# Editing a nanobody against a bacterial proteic killer suppression protein

Target, proteic killer suppression protein: MELRFKNSKIKKQCEDPKRAQRDFGLRMGTVLTQRVAELWAATCLLDIKFISAARLHRLKGDRKYQYAVDLVNPYRLVFEPLLQDGVEIWDLDRIDIIRIEQVVNYHGK

Starting nanobody: QLQLVESGGGLVQAGGSMRLSCAASRNIANLIMGWHRQAPGKQRELVAKIFNELTSYADSVKGRFTISRDNTKNTVYLQMNSLKVEDTAVYYCAAQLSPLSFDYWGQGTQVTVSS

The site is largely helical. It includes target residues T33, Q34, V36, A37, E38, W40 and A41, continues through A42 and T43 to D47 and I51, and takes in a patch around L3, E15 and P17. The nanobody meets it with all three CDR loops.

Structures are computed, and every binding verdict is a prediction drawn from a modeled interface, not a measurement. Numbering is sequential along each chain rather than by an antibody scheme. Each round edits the working design, the best nanobody so far, and is compared with it.

Round 1. In CDR3, P99 rests against target E15, P17, T33 and V36. What does P99L do? Prediction: The edit is expected to be neutral and is not kept. Leucine forms a backbone hydrogen bond with target E15 and reaches W40 but leaves P17 and T33, so gains and losses may cancel.

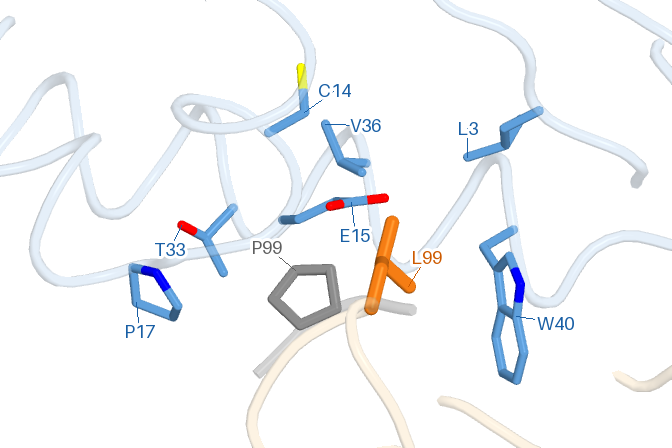
P99L near target E15, P17, V36 and W40, with the old side chain gray, the new one orange and target residues blue. Each close-up shows one of several predicted models, with close polar atoms joined by dashes; the discussion ignores those that don't recur across predictions.

Round 2. L54 in CDR2 nestles among target E38, A41, A42, D47 and I51. How does L54K fare? Prediction: Computed binding goes down sharply. No reliable pose emerges. Despite the nearby acids, this partly nonpolar patch may resist burying a charge.

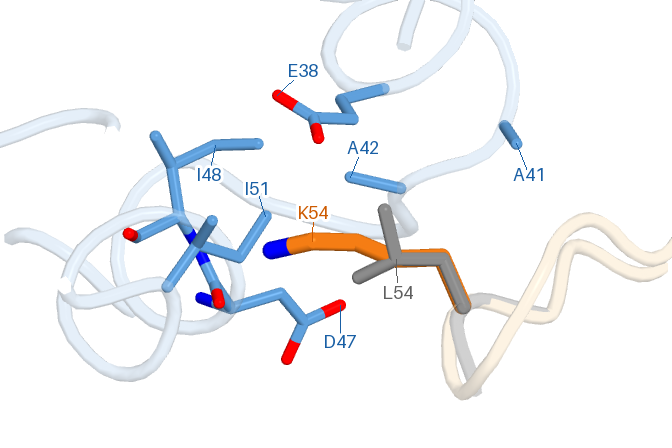
L54K, laid onto the earlier pose, among target E38, A41, D47 and I51.

Round 3. L54 occupies that same patch, while F102 in CDR3 grazes target W40. What follows from L54Y/F102I? Prediction: The pair is predicted to be very damaging. The nanobody cannot be placed with confidence. Tyrosine may be too bulky, though neither edit is tested alone.

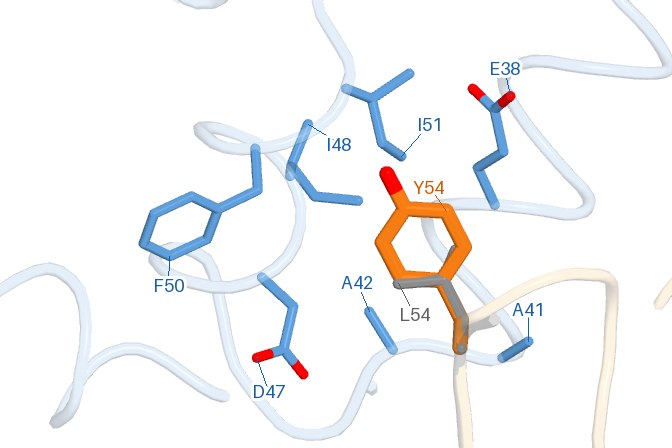
L54Y, laid onto the earlier pose, near target E38, D47, F50 and I51.

Round 4. The backbone of CDR2's T55 hydrogen-bonds to target T43, and CDR3's S98 touches target P17. What about T55V/S98N? Prediction: This variant is predicted to bind more weakly. Both interactions survive, so the contacts do not explain the decline.

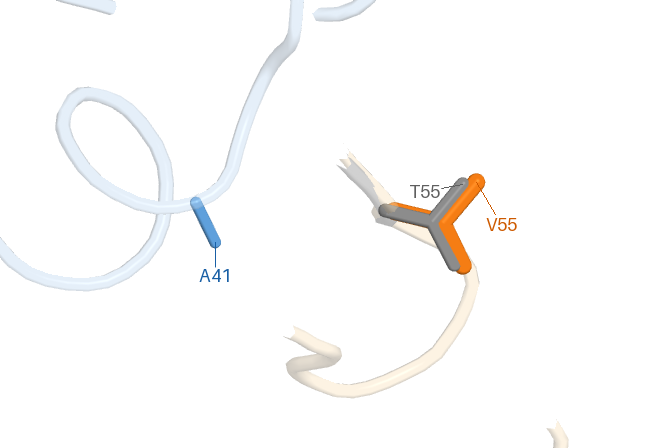
T55V beside target A41.

Round 5. Neither E53 in CDR2 nor L97 in CDR3 touches the target consistently. Does E53T/L97V matter? Prediction: Computed binding falls steeply. V97 brushes target P17, and the nanobody's L54 loses contact with target D47. Either edit might act indirectly by changing a loop's shape.

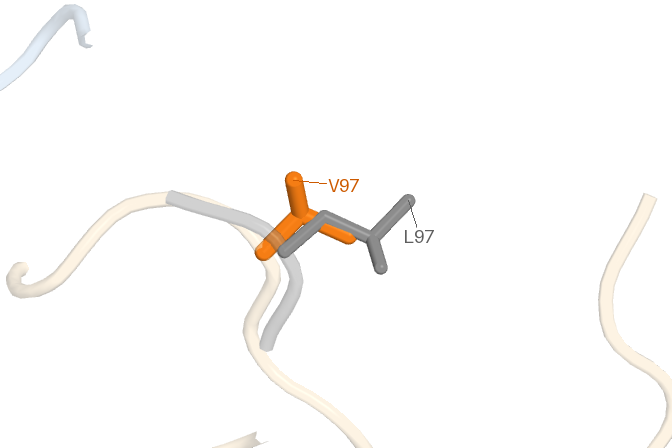
L97V, with no target residue close enough to draw.

Round 6. S98 and P99 both lie against target P17, with P99 also meeting E15, T33 and V36. How does S98G/P99L compare? Prediction: The pair is predicted to be beneficial and enters the working design. L99 again bonds to target E15's backbone and reaches W40, while G98 only skims the surface. Nanobody L97 gains target P17, and nanobody L100 leaves target F5 and W40. Since P99L alone appears neutral, glycine may let the loop settle around the leucine.

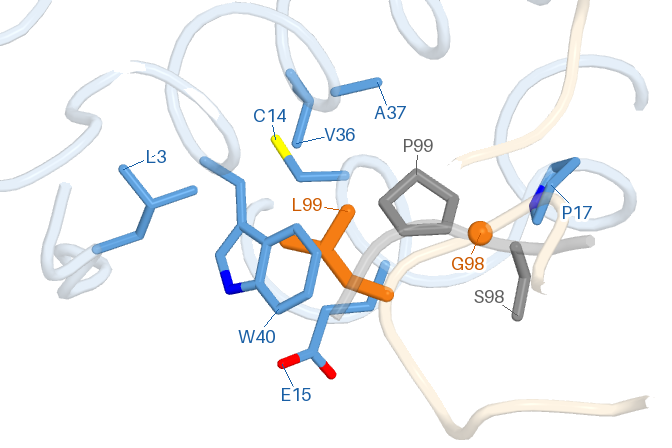
S98G/P99L near target E15, P17, V36 and W40.

Round 7. F51 in CDR2 covers target Q34, A37 and E38. What happens with F51S? Prediction: The change is expected to be very harmful. Modeling yields no dependable complex, probably because small, polar serine cannot replace an aromatic ring lying along the helix.

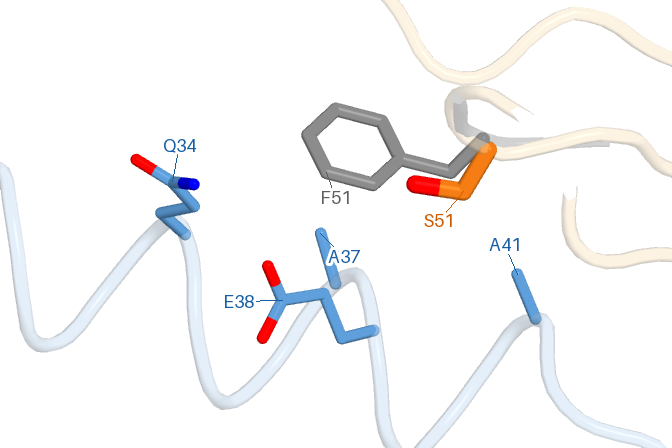
F51S, laid onto the earlier pose, facing target Q34, A37, E38 and A41.

Round 8. CDR3's L100 now sits against target E15 and D16. What is the effect of L100Q? Prediction: It is predicted to be harmless, with no clear gain, and leucine stays. Glutamine keeps the same partners, suggesting that this polar edge does not require a hydrophobic side chain.

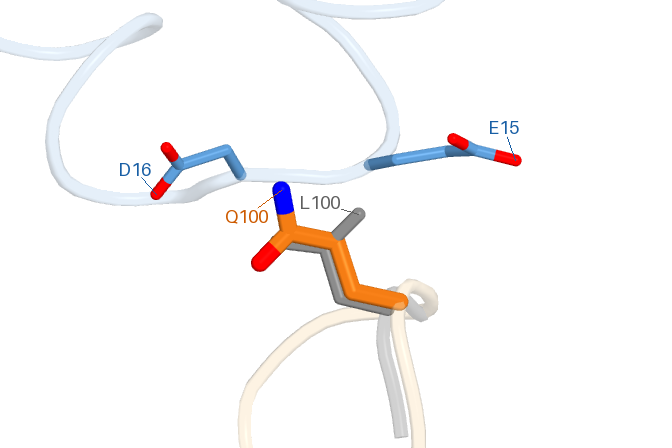
L100Q beside target E15 and D16.

Round 9. L54 contacts target A41, A42 and I51, along with the acidic E38 and D47. How does L54D turn out? Prediction: Much weaker binding is expected. No convincing pose is found. Aspartate removes nonpolar surface and probably repels the neighboring acids.

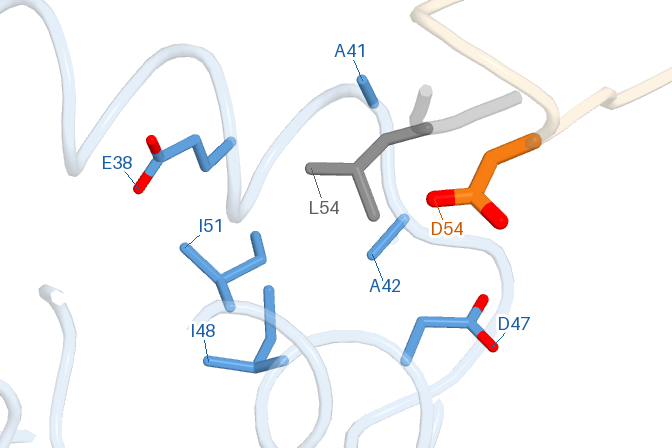
L54D among target E38, A41, A42, D47 and I51.

Round 10. I32 in CDR1 leans on target A37 and W40. What does the isomer swap I32L do? Prediction: Computed binding goes down. Leucine reaches the same residues, but nanobody L97 loses target P17. The different branching may disturb how CDR3 sits.

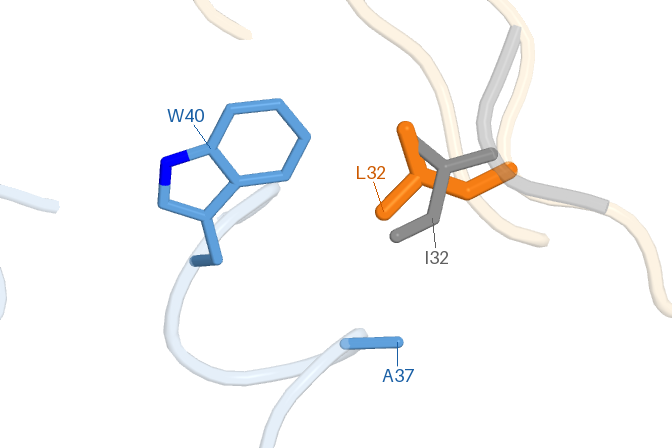
I32L against target A37 and W40.

Round 11. CDR3's Q96, initially hydrogen-bonded to target W40, now makes only glancing contact with it. What comes of Q96M? Prediction: The edit is predicted to be advantageous and is carried forward. Methionine settles against W40, where a flexible, nonpolar chain probably suits the indole ring better than an amide does.

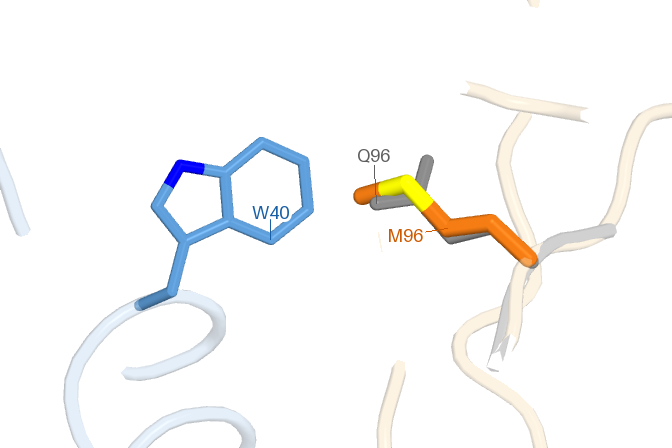
Q96M beside target W40.

Round 12. N30 in CDR1 has no lasting contact with the target. Does N30T change anything? Prediction: Computed binding stays about level, and asparagine remains. Threonine also finds no steady partner, consistent with a position outside the interface.

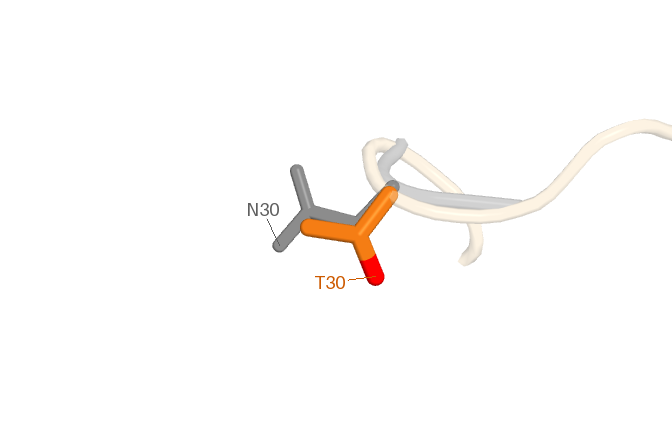
N30T, with no target residue near enough to show.

Round 13. F102 in CDR3 now lies against target W40. How does F102W fare? Prediction: The variant is predicted to bind more tightly and becomes the working design. The partner is still W40, which the larger ring system plausibly covers more fully.

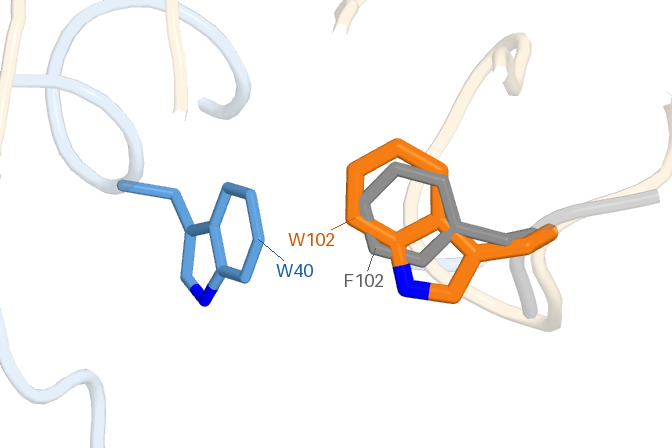
F102W beside target W40.

Round 14. CDR2's K49 hydrogen-bonds to target W40's backbone and lies along W40 and A41, while L54 fills the patch by target A42 and I51. What does K49M/L54H do? Prediction: Together they are expected to be strongly deleterious. The binding pose becomes uncertain. Methionine cannot donate lysine's hydrogen bond and histidine is more polar than leucine, so either could be responsible.

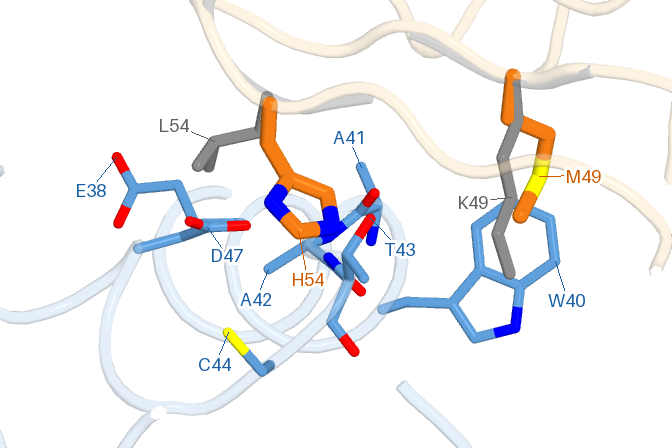
K49M/L54H, laid onto the earlier pose, near target E38, W40, A41 and D47.

Round 15. L100 touches target E15 and D16 and now shares a backbone hydrogen bond with E15. What about L100R? Prediction: Computed binding drops a long way. Arginine lies against target W40 instead of pairing with the acids, and the backbone bond disappears. Given glutamine's predicted tolerance earlier, arginine's length or charge may be displacing the loop.

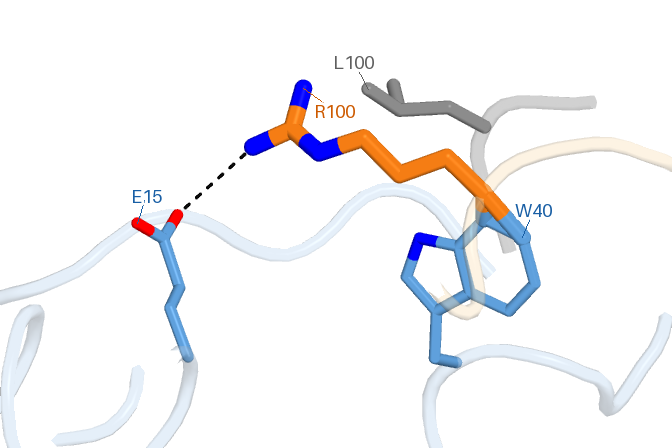
L100R near target E15 and W40, with the old binder laid onto the new pose.

Round 16. The nanobody's W102 presses against target W40. What follows from W102L? Prediction: The edit is predicted to be highly damaging. Leucine makes no stable target contact, and nanobody L97 loses target P17. Across tryptophan, phenylalanine and leucine, the trend suggests that reach and aromatic surface matter here.

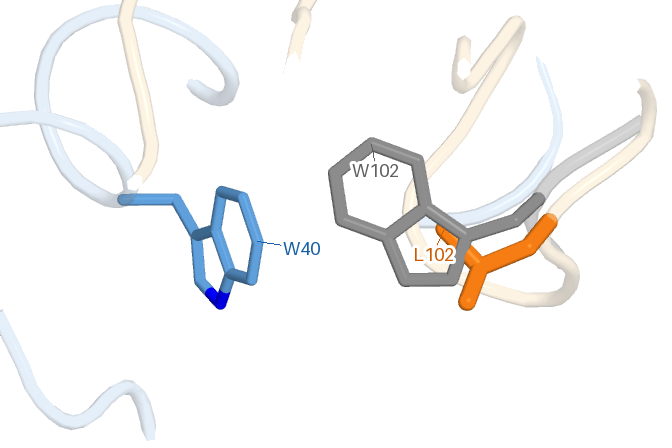
W102L with target W40.

Round 17. In CDR3, L97 touches target P17, while L99 meets target E15, V36 and W40 and bonds to E15's backbone. How does L97I/L99F compare? Prediction: This design is predicted to bind far more weakly. I97 leaves the target, and F99 gains target L3 but loses V36 and the backbone bond. Elsewhere, nanobody L46 and F51 lose target W40 and Q34, respectively, and nanobody T55 loses its bond to target T43's backbone. Such scattered losses suggest that one or both edits shift the whole nanobody.

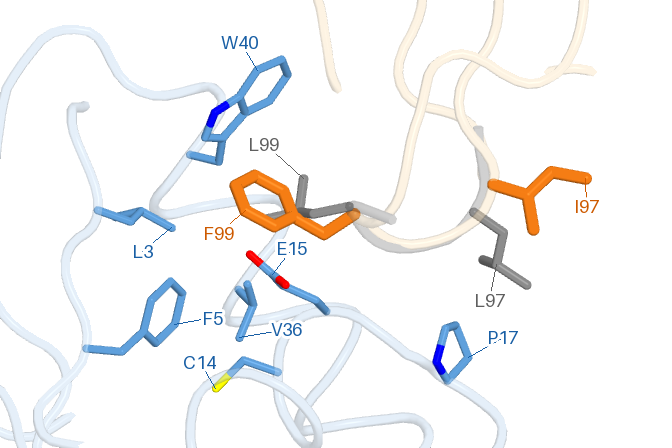
L97I/L99F near target L3, E15, P17, V36 and W40.

Round 18. M96 rests on target W40, and G98 lightly brushes target E15, P17 and T33. What happens when M96Q/G98S restores the starting residues? Prediction: The pair is expected to be harmful and is not kept. Q96 hydrogen-bonds to target W40 and S98 touches target P17. However, nanobody L46 and L97 lose those same respective partners, and nanobody L100 loses its backbone bond with target E15. This fits rounds 6 and 11, though it does not separate the edits.

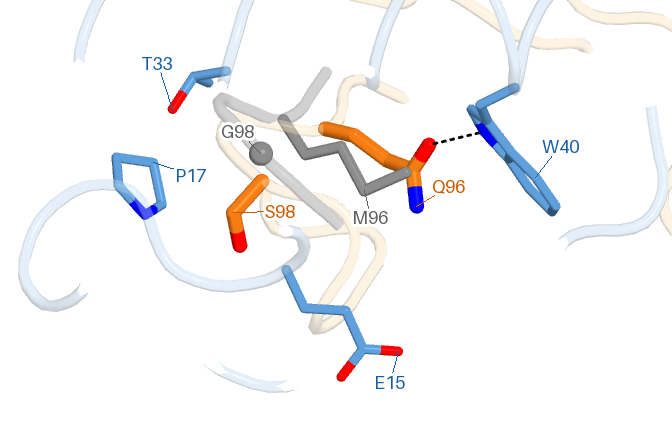
M96Q/G98S near target E15, P17, T33 and W40.

The best design carries Q96M/S98G/P99L/F102W and is predicted to bind far more tightly than the starting nanobody.

Final nanobody: QLQLVESGGGLVQAGGSMRLSCAASRNIANLIMGWHRQAPGKQRELVAKIFNELTSYADSVKGRFTISRDNTKNTVYLQMNSLKVEDTAVYYCAAMLGLLSWDYWGQGTQVTVSS

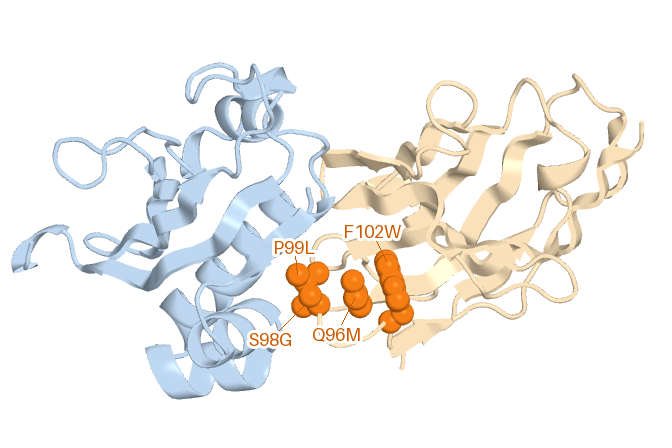
The final complex, with the target pale blue, the nanobody pale orange and side chains that differ from the start as orange spheres.

The predictions favor a binder that surrounds target W40 with nonpolar surface. Methionine at 96 and tryptophan at 102 each improve computed binding, joining I32, K49 and L99 around that ring, which framework L46 also touches. In CDR3, the favored arrangement has glycine at 98 between leucines, with L97 on target P17 and the backbones of 99 and 100 bonded to target E15. In CDR2, it keeps aromatic F51 along the helix and leucine at 54, with hydrogen bonds from K49, T55 and S56 to target W40, T43 and A41, respectively.

The predictions argue against either charge at binder position 54, serine at 51, arginine at 100, and leucine at 32 or 102. Rings at 54, phenylalanine at 99 and beta-branched residues at 97 are also suspect, although they appear only in paired edits. Threonine at 30 and glutamine at 100 are predicted to be tolerated. Overall, the modeled gains come from nonpolar packing and loop fit, while adding positive charge beside the target's acids is disfavored at both positions tried.